Nanobody design review: DUF5318 domain-containing protein

The target is the DUF5318 domain-containing protein from Actinomadura, possibly a single domain of it: MRPRLVVDYGLAKRAALAELRSGSLTRDDACDAHPYLLRAAKHHGEPTEAPCPVCERERLTHVTYVYGDELGRYEGRVKATAELAAMDREYGEFRVYVVEVCQSCAWNHLAMSYVLGHGE

The starting nanobody, numbered sequentially: EVQLVESGGGLVQPGGSLRLSCAASGFTVGKATMGWFRQAPGQEREFVALIVGYGGNTDYSDSAKGRFTISRDNAKNTVYLQMNSLKPEDTGVYFCAASLSGGTVPNSELYNYWGQGTQVTVSS

Folding the sequences together gives this model.
């Protein structure tokens, strides 16, 4: 599996956390994961080793979405990381978005995105 | 109270250009994920472009890549969509959308706030 056009949202995340510490961003605004995202995290989320940067009570969960015209019915769906290698071989170019979620306090942020699939 | 007001739509010939604007109030554009979606008659809303609030990273649908550019002006609290090399397939109502969540992806159901839309028609 060979990711391309990798974006790391770490700078954006650090900026959001700095605003939270300064009071320019409220906890309610930062910890506002949509109910659909929380359900995806509960049922399809993959655990990480990183503690939640806001509540520090739980480790973050990753939810992985896939997007691309060639995915057909899978467009915008949640996928397990283990499924991506097969999809990389089977489909033309598609985008992957990885979202970190705290299931306790509802913190959520993009972690990374990248391109998979056979470009033509 | 959050409001999004789109403008800049119109009738244009194939190959032409338009710049859409989305004026926001009730929140700071630079802290939100802002997106553009479009809808042709009888179709579902389709992702076009997004810009992440903090950091300003952008992404585009396959159909928009290379032709459209999302940008913002934080001083004016406004988001833009520059559309070049327009095709008849780009015809539709274009909506500005916003999410205050840092984890927002191209899924339209994850955006909380929507404008009323502006019509773009690409025809000879």
């Amino acid at each position: 599996m060979r990711p391309r056009l990798v974006v790391d949202y770490g700078l954006a995340k650090r900026a959001a956390l700095a605003e939270l510490r300064s009071g320019s961003l409220t906890r309610d605004d930062a910890c506002d994961a949509h109910p659909y995202l929380l359900r995806a995290a509960k049922h399809h989320g993959e655990p990480t080793e990183a503690p939640c940067p806001v509540c520090e009570r739980e480790r973050l969960t990753h939810v992985t979405y896939v997007y691309g015209d060639e995915l057909g019915r899978y467009e915008g769906r949640v996928k397990a990381t283990a499924e991506l290698a097969a999809m990389d071989r089977e489909y033309g170019e598609f985008r992957v978005y990885v979202v970190e979620v705290c299931q306790s306090c509802a913190w959520n942020h993009l972690a990374m995105s990248y391109v998979l699939g056979h470009g033509e | 109270e959050v409001q999004l007001v789109e403008s800049g739509g119109g009738l244009v010939q194939p190959g032409g250009s338009l710049r859409l604007s989305c004026a926001a109030s009730g929140f700071t554009v630079g802290k939100a994920t802002m997106g553009w979606f479009r809808q042709a008659p009888g179709q579902e809303r389709e992702f076009v472009a997004l810009i992440v609030g903090y950091g300003g990273n952008t992404d585009y649908s396959d159909s928009a890549k290379g032709r459209f550019t999302i940008s913002r002006d934080n001083a004016k609290n406004t988001v833009y969509l520059q559309m070049n090399s327009l095709k008849p397939e780009d015809t539709g109502v274009y909506f500005c959308a916003a999410s205050l969540s840092g984890g927002t992806v191209p899924n339209s159901e994850l955006y909380n706030y929507w404008g009323q839309g502006t019509q773009v028609t690409v025809s000879s």

All structures here are predicted, and every binding outcome is computed from them rather than measured.

1. For the p.Tyr54His and p.Gly103Ala variant, predicted affinity falls sharply relative to the parent sequence, here the starting nanobody. In the binder's CDR2, Tyr54 lies against target helix residues Ala12, Ala15, Ala16 and Glu19, while the smaller histidine reaches only the first two. In CDR3, Ala103 touches target Asn108 but lacks glycine's backbone hydrogen bond to it. Either loss could matter, and neither mutation is kept.

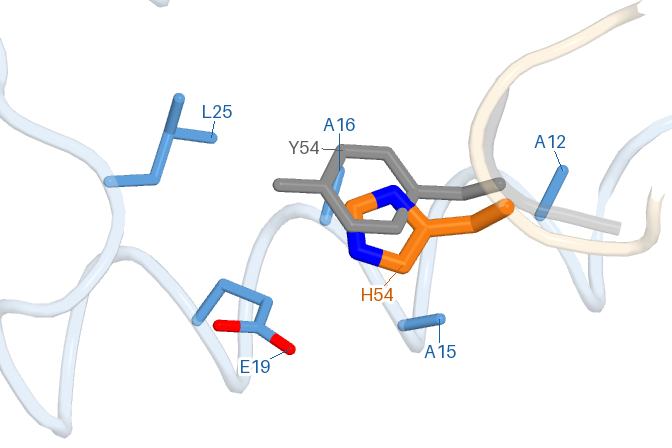
Binder p.Tyr54His beside target Ala12, Ala15, Ala16 and Glu19, with the old side chain gray, the new one orange and target residues blue. Throughout, dashed lines are the polar contacts of just the one model drawn; some don't hold up in repeat predictions, and the text doesn't count them.

2. Following p.Gly55Ser, p.Ser101Gly and p.Asn107Phe, the nanobody is predicted to bind more strongly. Its Phe107 trades asparagine's hydrogen bonds for broader packing against target Tyr65, Tyr67, Tyr74 and Arg77. Binder Gly101 makes backbone hydrogen bonds with target Asp29 and Asp32, perhaps because glycine bends more freely, while Ser55 only grazes target Ala12. The contributions cannot be separated, and all three enter the parent sequence.

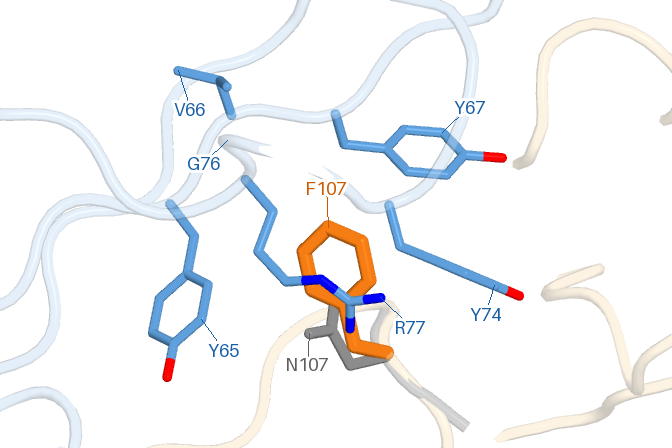
Binder p.Asn107Phe among target Tyr65, Tyr67, Tyr74 and Arg77.

3. The model suggests that p.Leu100His with p.Thr104Val leaves affinity higher than before. Binder His100 repeats leucine's contacts with target Asp29 and Asp32, and position 104 stays at the fringe. The gain may be indirect: binder Val105 now meets target Leu110, and binder Asn112 hydrogen-bonds to target Asp32. Both mutations carry forward.

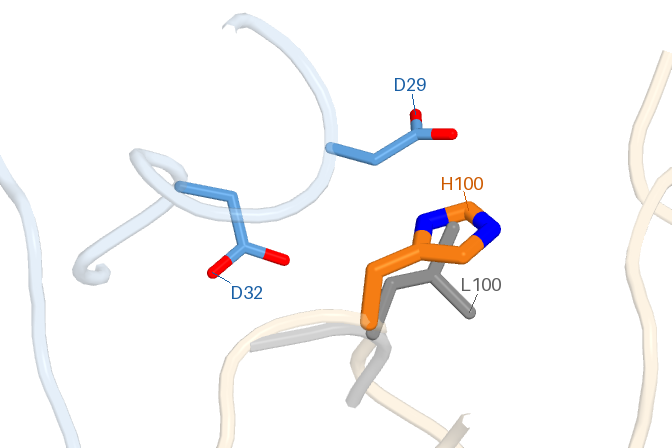
Binder p.Leu100His beside target Asp29 and Asp32.

4. The p.Gly55Ser mutation is reversed by p.Ser55Gly, and this variant is a worse predicted binder than the parent sequence. Binder Ser55 by now rests against target Ala12, which glycine hardly reaches, and binder Val52 also loses contact with target Tyr9. This lone mutation suggests that a small side chain helps seat CDR2, so serine stays.

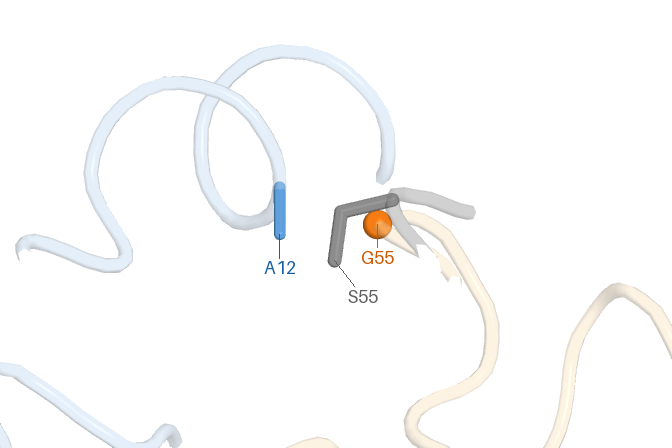
Binder p.Ser55Gly next to target Ala12.

5. Computed for p.Gly53Asp with p.Gly102Tyr: much weaker binding. Binder Asp53 gains a hydrogen bond to target His109, and Tyr102 keeps its backbone pairing while contacting target Leu25, Ala30 and His109. However, binder His100 loses its bond to target Asp32, and binder Val105 leaves target Leu110. Replacing these glycines may strain the loops more than the added contacts repay. Both mutations are dropped.

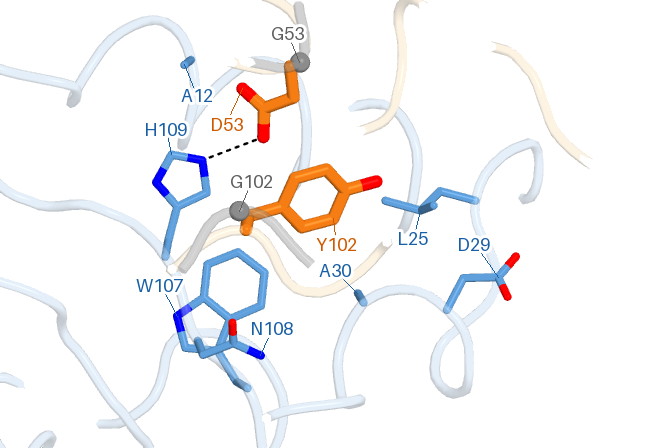
Binder p.Gly102Tyr and p.Gly53Asp near target Ala12, Leu25, Ala30 and His109.

6. When it comes to p.Gly56Asp, predicted binding gets better. Neither residue makes a lasting contact with the target from this CDR2 position, though nearby binder Tyr54 gains packing against target Leu25. Aspartate may favor a useful loop shape, but direct contacts do not explain the result. It joins the parent sequence.

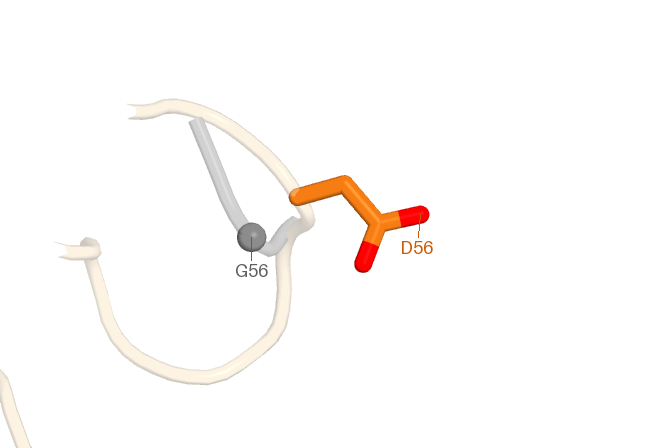
Binder p.Gly56Asp, with no target residue near enough to draw.

7. For the p.Lys31Ser, p.Gly103Ser and p.Asn112Arg variant, modelled affinity falls. In the binder's CDR1, Ser31 gives up lysine's salt bridge to target Glu19. Binder Ser103 adds packing with target Val99, Asn108 and His109 but loses the backbone-to-backbone bond with Asn108, while binder Arg112 bonds to the backbone of target Asp32 and Ala33. The lost bridge and backbone pairing are plausible costs, and none of the three is retained.

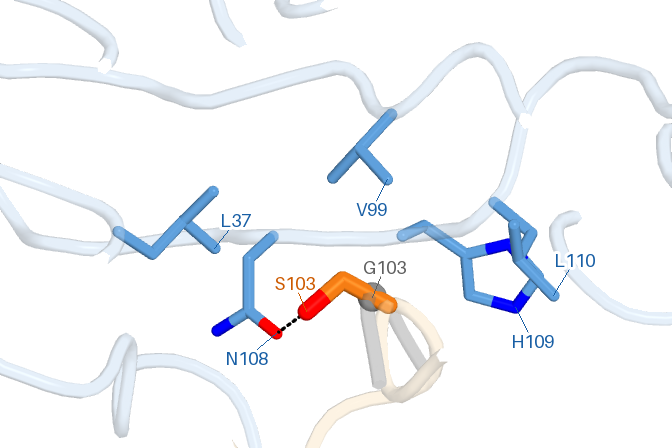
Binder p.Gly103Ser against target Val99, Asn108 and His109.

8. Following p.Ser55Thr, p.Ser99Lys and p.Phe107Thr, the nanobody is expected to bind far more weakly. Its Lys99 forms a salt bridge with target Asp32, Thr107 exchanges aromatic packing for hydrogen bonds to target Tyr67, and Thr55 only brushes target Ala12. Binder Phe47, Tyr54 and Asn57 lose contact with target Tyr67, Leu25 and Tyr9 respectively, suggesting a wider shift in fit. The parent sequence stands.

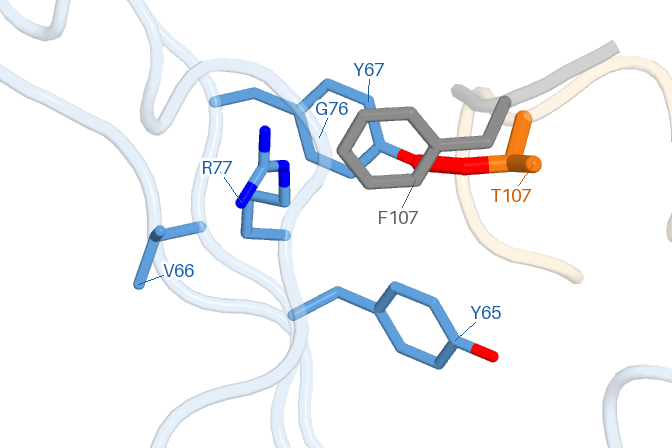
Binder p.Phe107Thr beside target Tyr65, Tyr67 and Arg77.

9. The model suggests that p.Lys31Asn with p.Gly101Asn leaves affinity far lower than before. The salt bridge to target Glu19 disappears again. Binder Asn101 engages target Ala30, Trp107 and Asn108 in place of Asp32, while binder Gly102 and Gly103 both lose their backbone pairing with target Asn108. The new side chain may compete with its neighbors for that backbone. Both mutations are discarded.

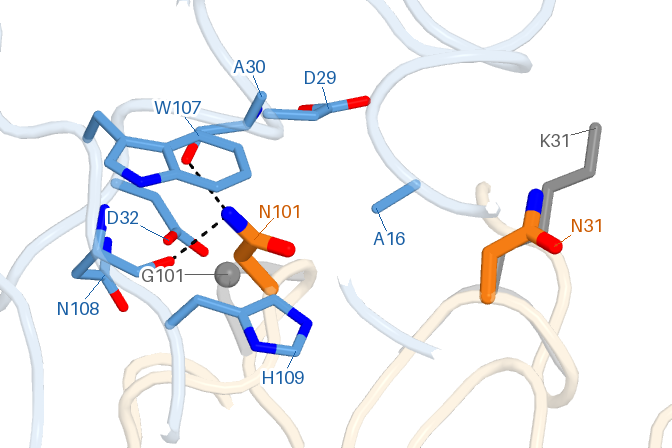
Binder p.Gly101Asn and p.Lys31Asn with target Ala30, Asp32, Trp107 and Asn108.

10. The p.Gly53Ala and p.Gly102Gln variant is a worse predicted binder than the parent sequence. Binder Ala53 adds no real contact, while Gln102 preserves its backbone bonds and leans on target His109. Elsewhere, binder Gly103 and Asn112 each lose a bond to the target backbone, and binder Val105 parts from target Leu110. CDR3 again seems unsettled, and both glycines stay.

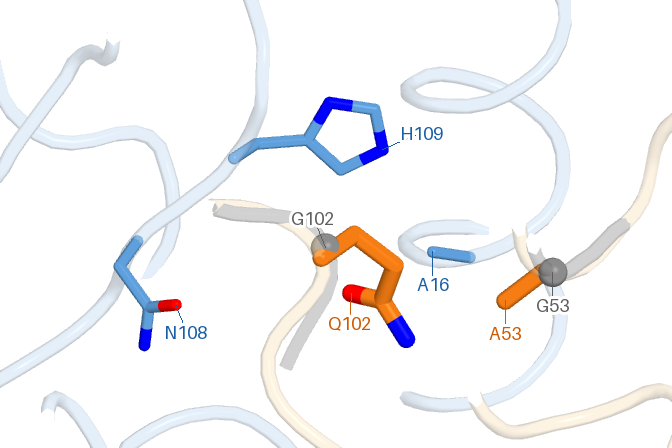
Binder p.Gly102Gln and p.Gly53Ala near target Ala16, Asn108 and His109.

11. Computed for p.Ser99His: weaker binding to the target. Binder Ser99 scarcely meets target Asp32, whereas histidine hydrogen-bonds to both Asp32 and Asn108 of the target. Further bonds form to target Asp29, and only the contact between binder Val105 and target Leu110 is lost. The contacts explain this outcome poorly, though burying polar groups can cost more than their bonds return. Serine is retained.

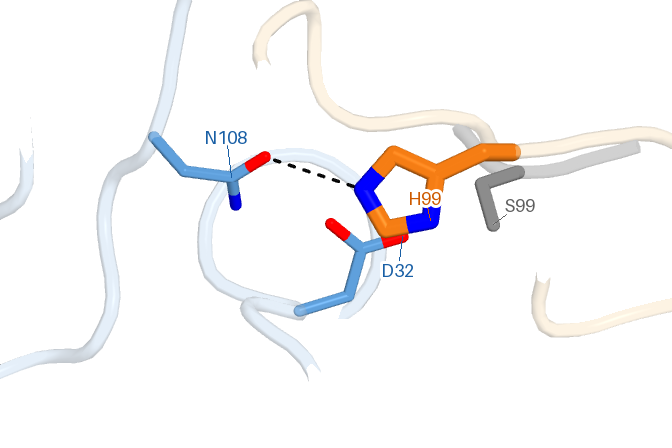
Binder p.Ser99His beside target Asp32 and Asn108.

12. When it comes to p.Thr33Ser with p.Phe107Thr, modelled binding gets better. Binder position 33 has no stable target contact either way. Binder Thr107 gives up target Tyr65 and Arg77 but stays against Tyr67, adding a backbone hydrogen bond to it. Packing is also lost at target Ala12 and Leu110, so the contacts do not clearly explain the gain. Both mutations carry forward, which suggests that Thr107 alone does not account for variant 8.

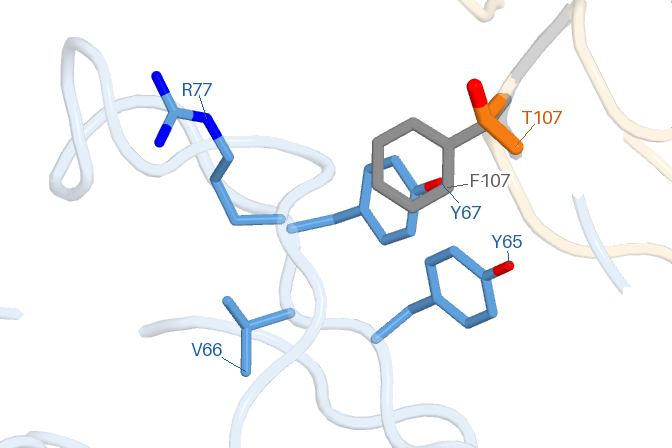
Binder p.Phe107Thr with target Tyr65, Val66, Tyr67 and Arg77.

13. For the p.Lys31Tyr, p.Asp59Ile and p.Leu110Gln variant, predicted affinity falls steeply. Binder position 31 loses its salt bridge to target Glu19. Binder Ile59 still touches target Tyr97 but cannot reproduce aspartate's hydrogen bond to it or the salt bridge to target Arg95. Binder Gln110 replaces hydrophobic packing against target Tyr36, Leu37 and Tyr65 with a hydrogen bond to Tyr65. Each mutation could contribute, and none is kept.

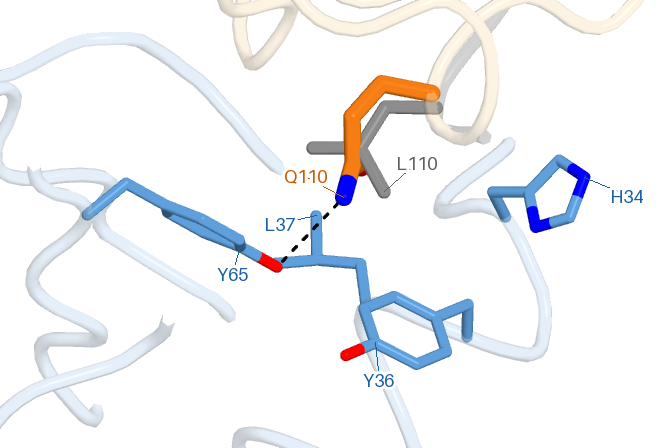
Binder p.Leu110Gln among target His34, Tyr36, Leu37 and Tyr65.

14. Following p.Asn112Arg, the nanobody is predicted to bind about as strongly as before. Arginine keeps the bond to the backbone of target Asp32, swapping the bond to its side chain for packing against target Asp32 and His34. The exchange appears even, which points to the other mutations as the likelier costs in variant 7. The parent sequence keeps asparagine.

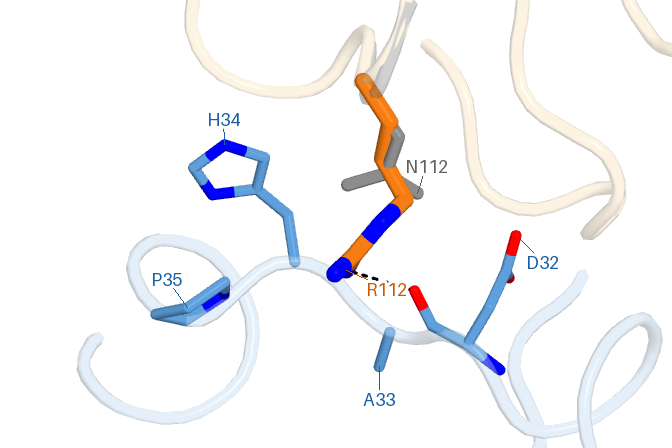
Binder p.Asn112Arg alongside target Asp32, Ala33 and His34.

15. The model suggests that p.Lys31Tyr, p.Tyr54His and p.Tyr111Leu leave affinity much lower than before. Binder Tyr31 lies against target Glu19 and Ser24 but has no charge for a salt bridge. Binder His54 holds target Ala15, Ala16 and Glu19 yet misses Leu25, so histidine again covers less than tyrosine. Binder position 111 only skims target His34 either way. All three are set aside.

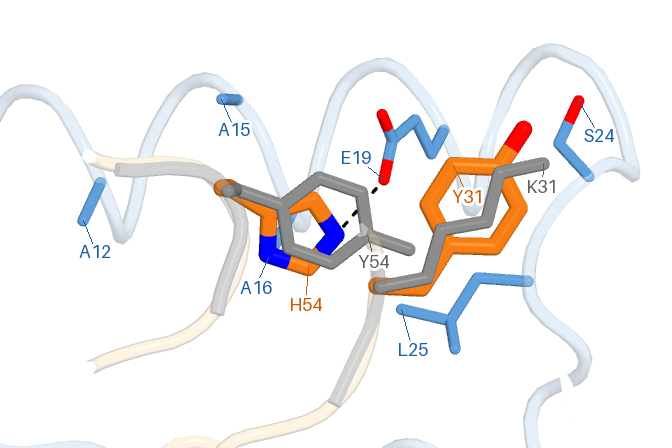
Binder p.Tyr54His and p.Lys31Tyr near target Ala15, Ala16, Glu19, Ser24 and Leu25.

16. The p.Gly103Asp and p.Pro106Leu variant is a far worse predicted binder than the parent sequence. It cannot be placed reliably on the target, so its contacts are unknown. In the parent sequence, Gly103 bonds through its backbone to target Asn108, and Pro106 sits against target Tyr67 and Tyr97. Crowding from aspartate or the loss of proline's rigidity could disrupt CDR3. Neither mutation is adopted.

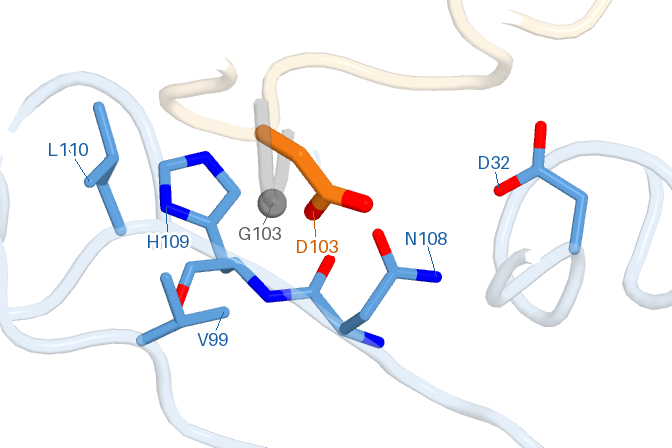
Binder p.Gly103Asp, overlaid on the parent sequence's pose, near target Val99, Asn108 and His109.

17. Computed for p.Gly102Ser, p.Thr107Trp and p.Leu110Val: much weaker binding. No dependable arrangement of the complex emerges, leaving only the old contacts as a guide. Binder Gly102 pairs with the backbone of target Asn108 and Leu110, binder Thr107 holds target Tyr67, and binder Leu110 nestles against target Tyr36, Leu37 and Tyr65. Reduced flexibility, extra bulk and shorter reach are the respective possible costs. The parent sequence is unchanged.

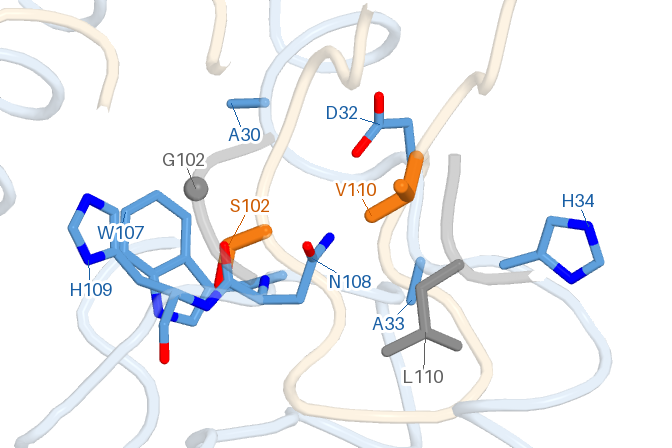
Binder p.Leu110Val and p.Gly102Ser, overlaid on the parent sequence's pose, with target Asp32, His34, Asn108 and His109.

The best design overall is variant 12, with far better predicted binding than the start and a confidently modelled interface. Relative to the starting nanobody, it carries p.Thr33Ser, p.Gly55Ser, p.Gly56Asp, p.Leu100His, p.Ser101Gly, p.Thr104Val and p.Asn107Thr.

Final sequence: EVQLVESGGGLVQPGGSLRLSCAASGFTVGKASMGWFRQAPGQEREFVALIVGYSDNTDYSDSAKGRFTISRDNAKNTVYLQMNSLKPEDTGVYFCAASHGGGVVPTSELYNYWGQGTQVTVSS

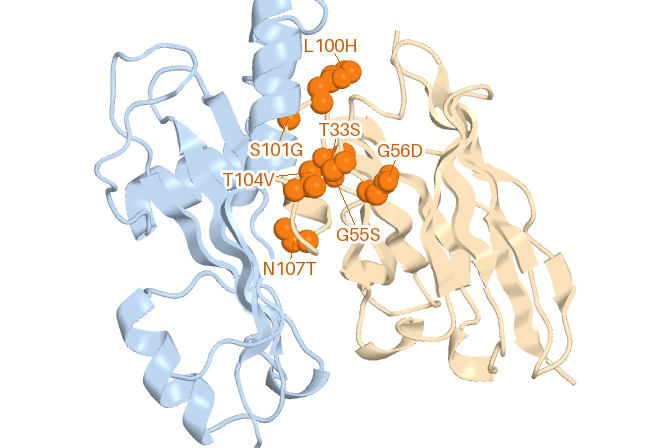
The whole final complex, with the target pale blue, the binder pale orange and side chains that differ from the start as orange spheres.

The predictions favor a CDR3 that binds through its backbone, with glycines at 101 to 103 meeting target Asp32, Asn108 and Leu110. Further along, nonpolar Val105, Pro106 and Leu110 of the binder cover target Tyr36, Leu37, Tyr65, Tyr67 and Tyr97. Binder position 107 accommodates threonine or phenylalanine against target Tyr67, and position 112 accepts asparagine or arginine at target Asp32.

Outside CDR3, the favored designs keep binder Lys31 and Asp59 opposite the complementary charges of target Glu19 and Arg95, and the large ring of binder Tyr54 on the target's alanine-rich helix. Binder Ser55 and Asp56 each have support from a single-mutation variant.

The predictions disfavor bulk at binder position 99. They also disfavor variants that replace binder Gly53 or glycines 101 to 103, remove either salt bridge, or alter binder Tyr54, Pro106 or Leu110, although these mutations appear only in combinations. Against this target, added side-chain contacts seem to be worth less than preserving the existing fit of the loops.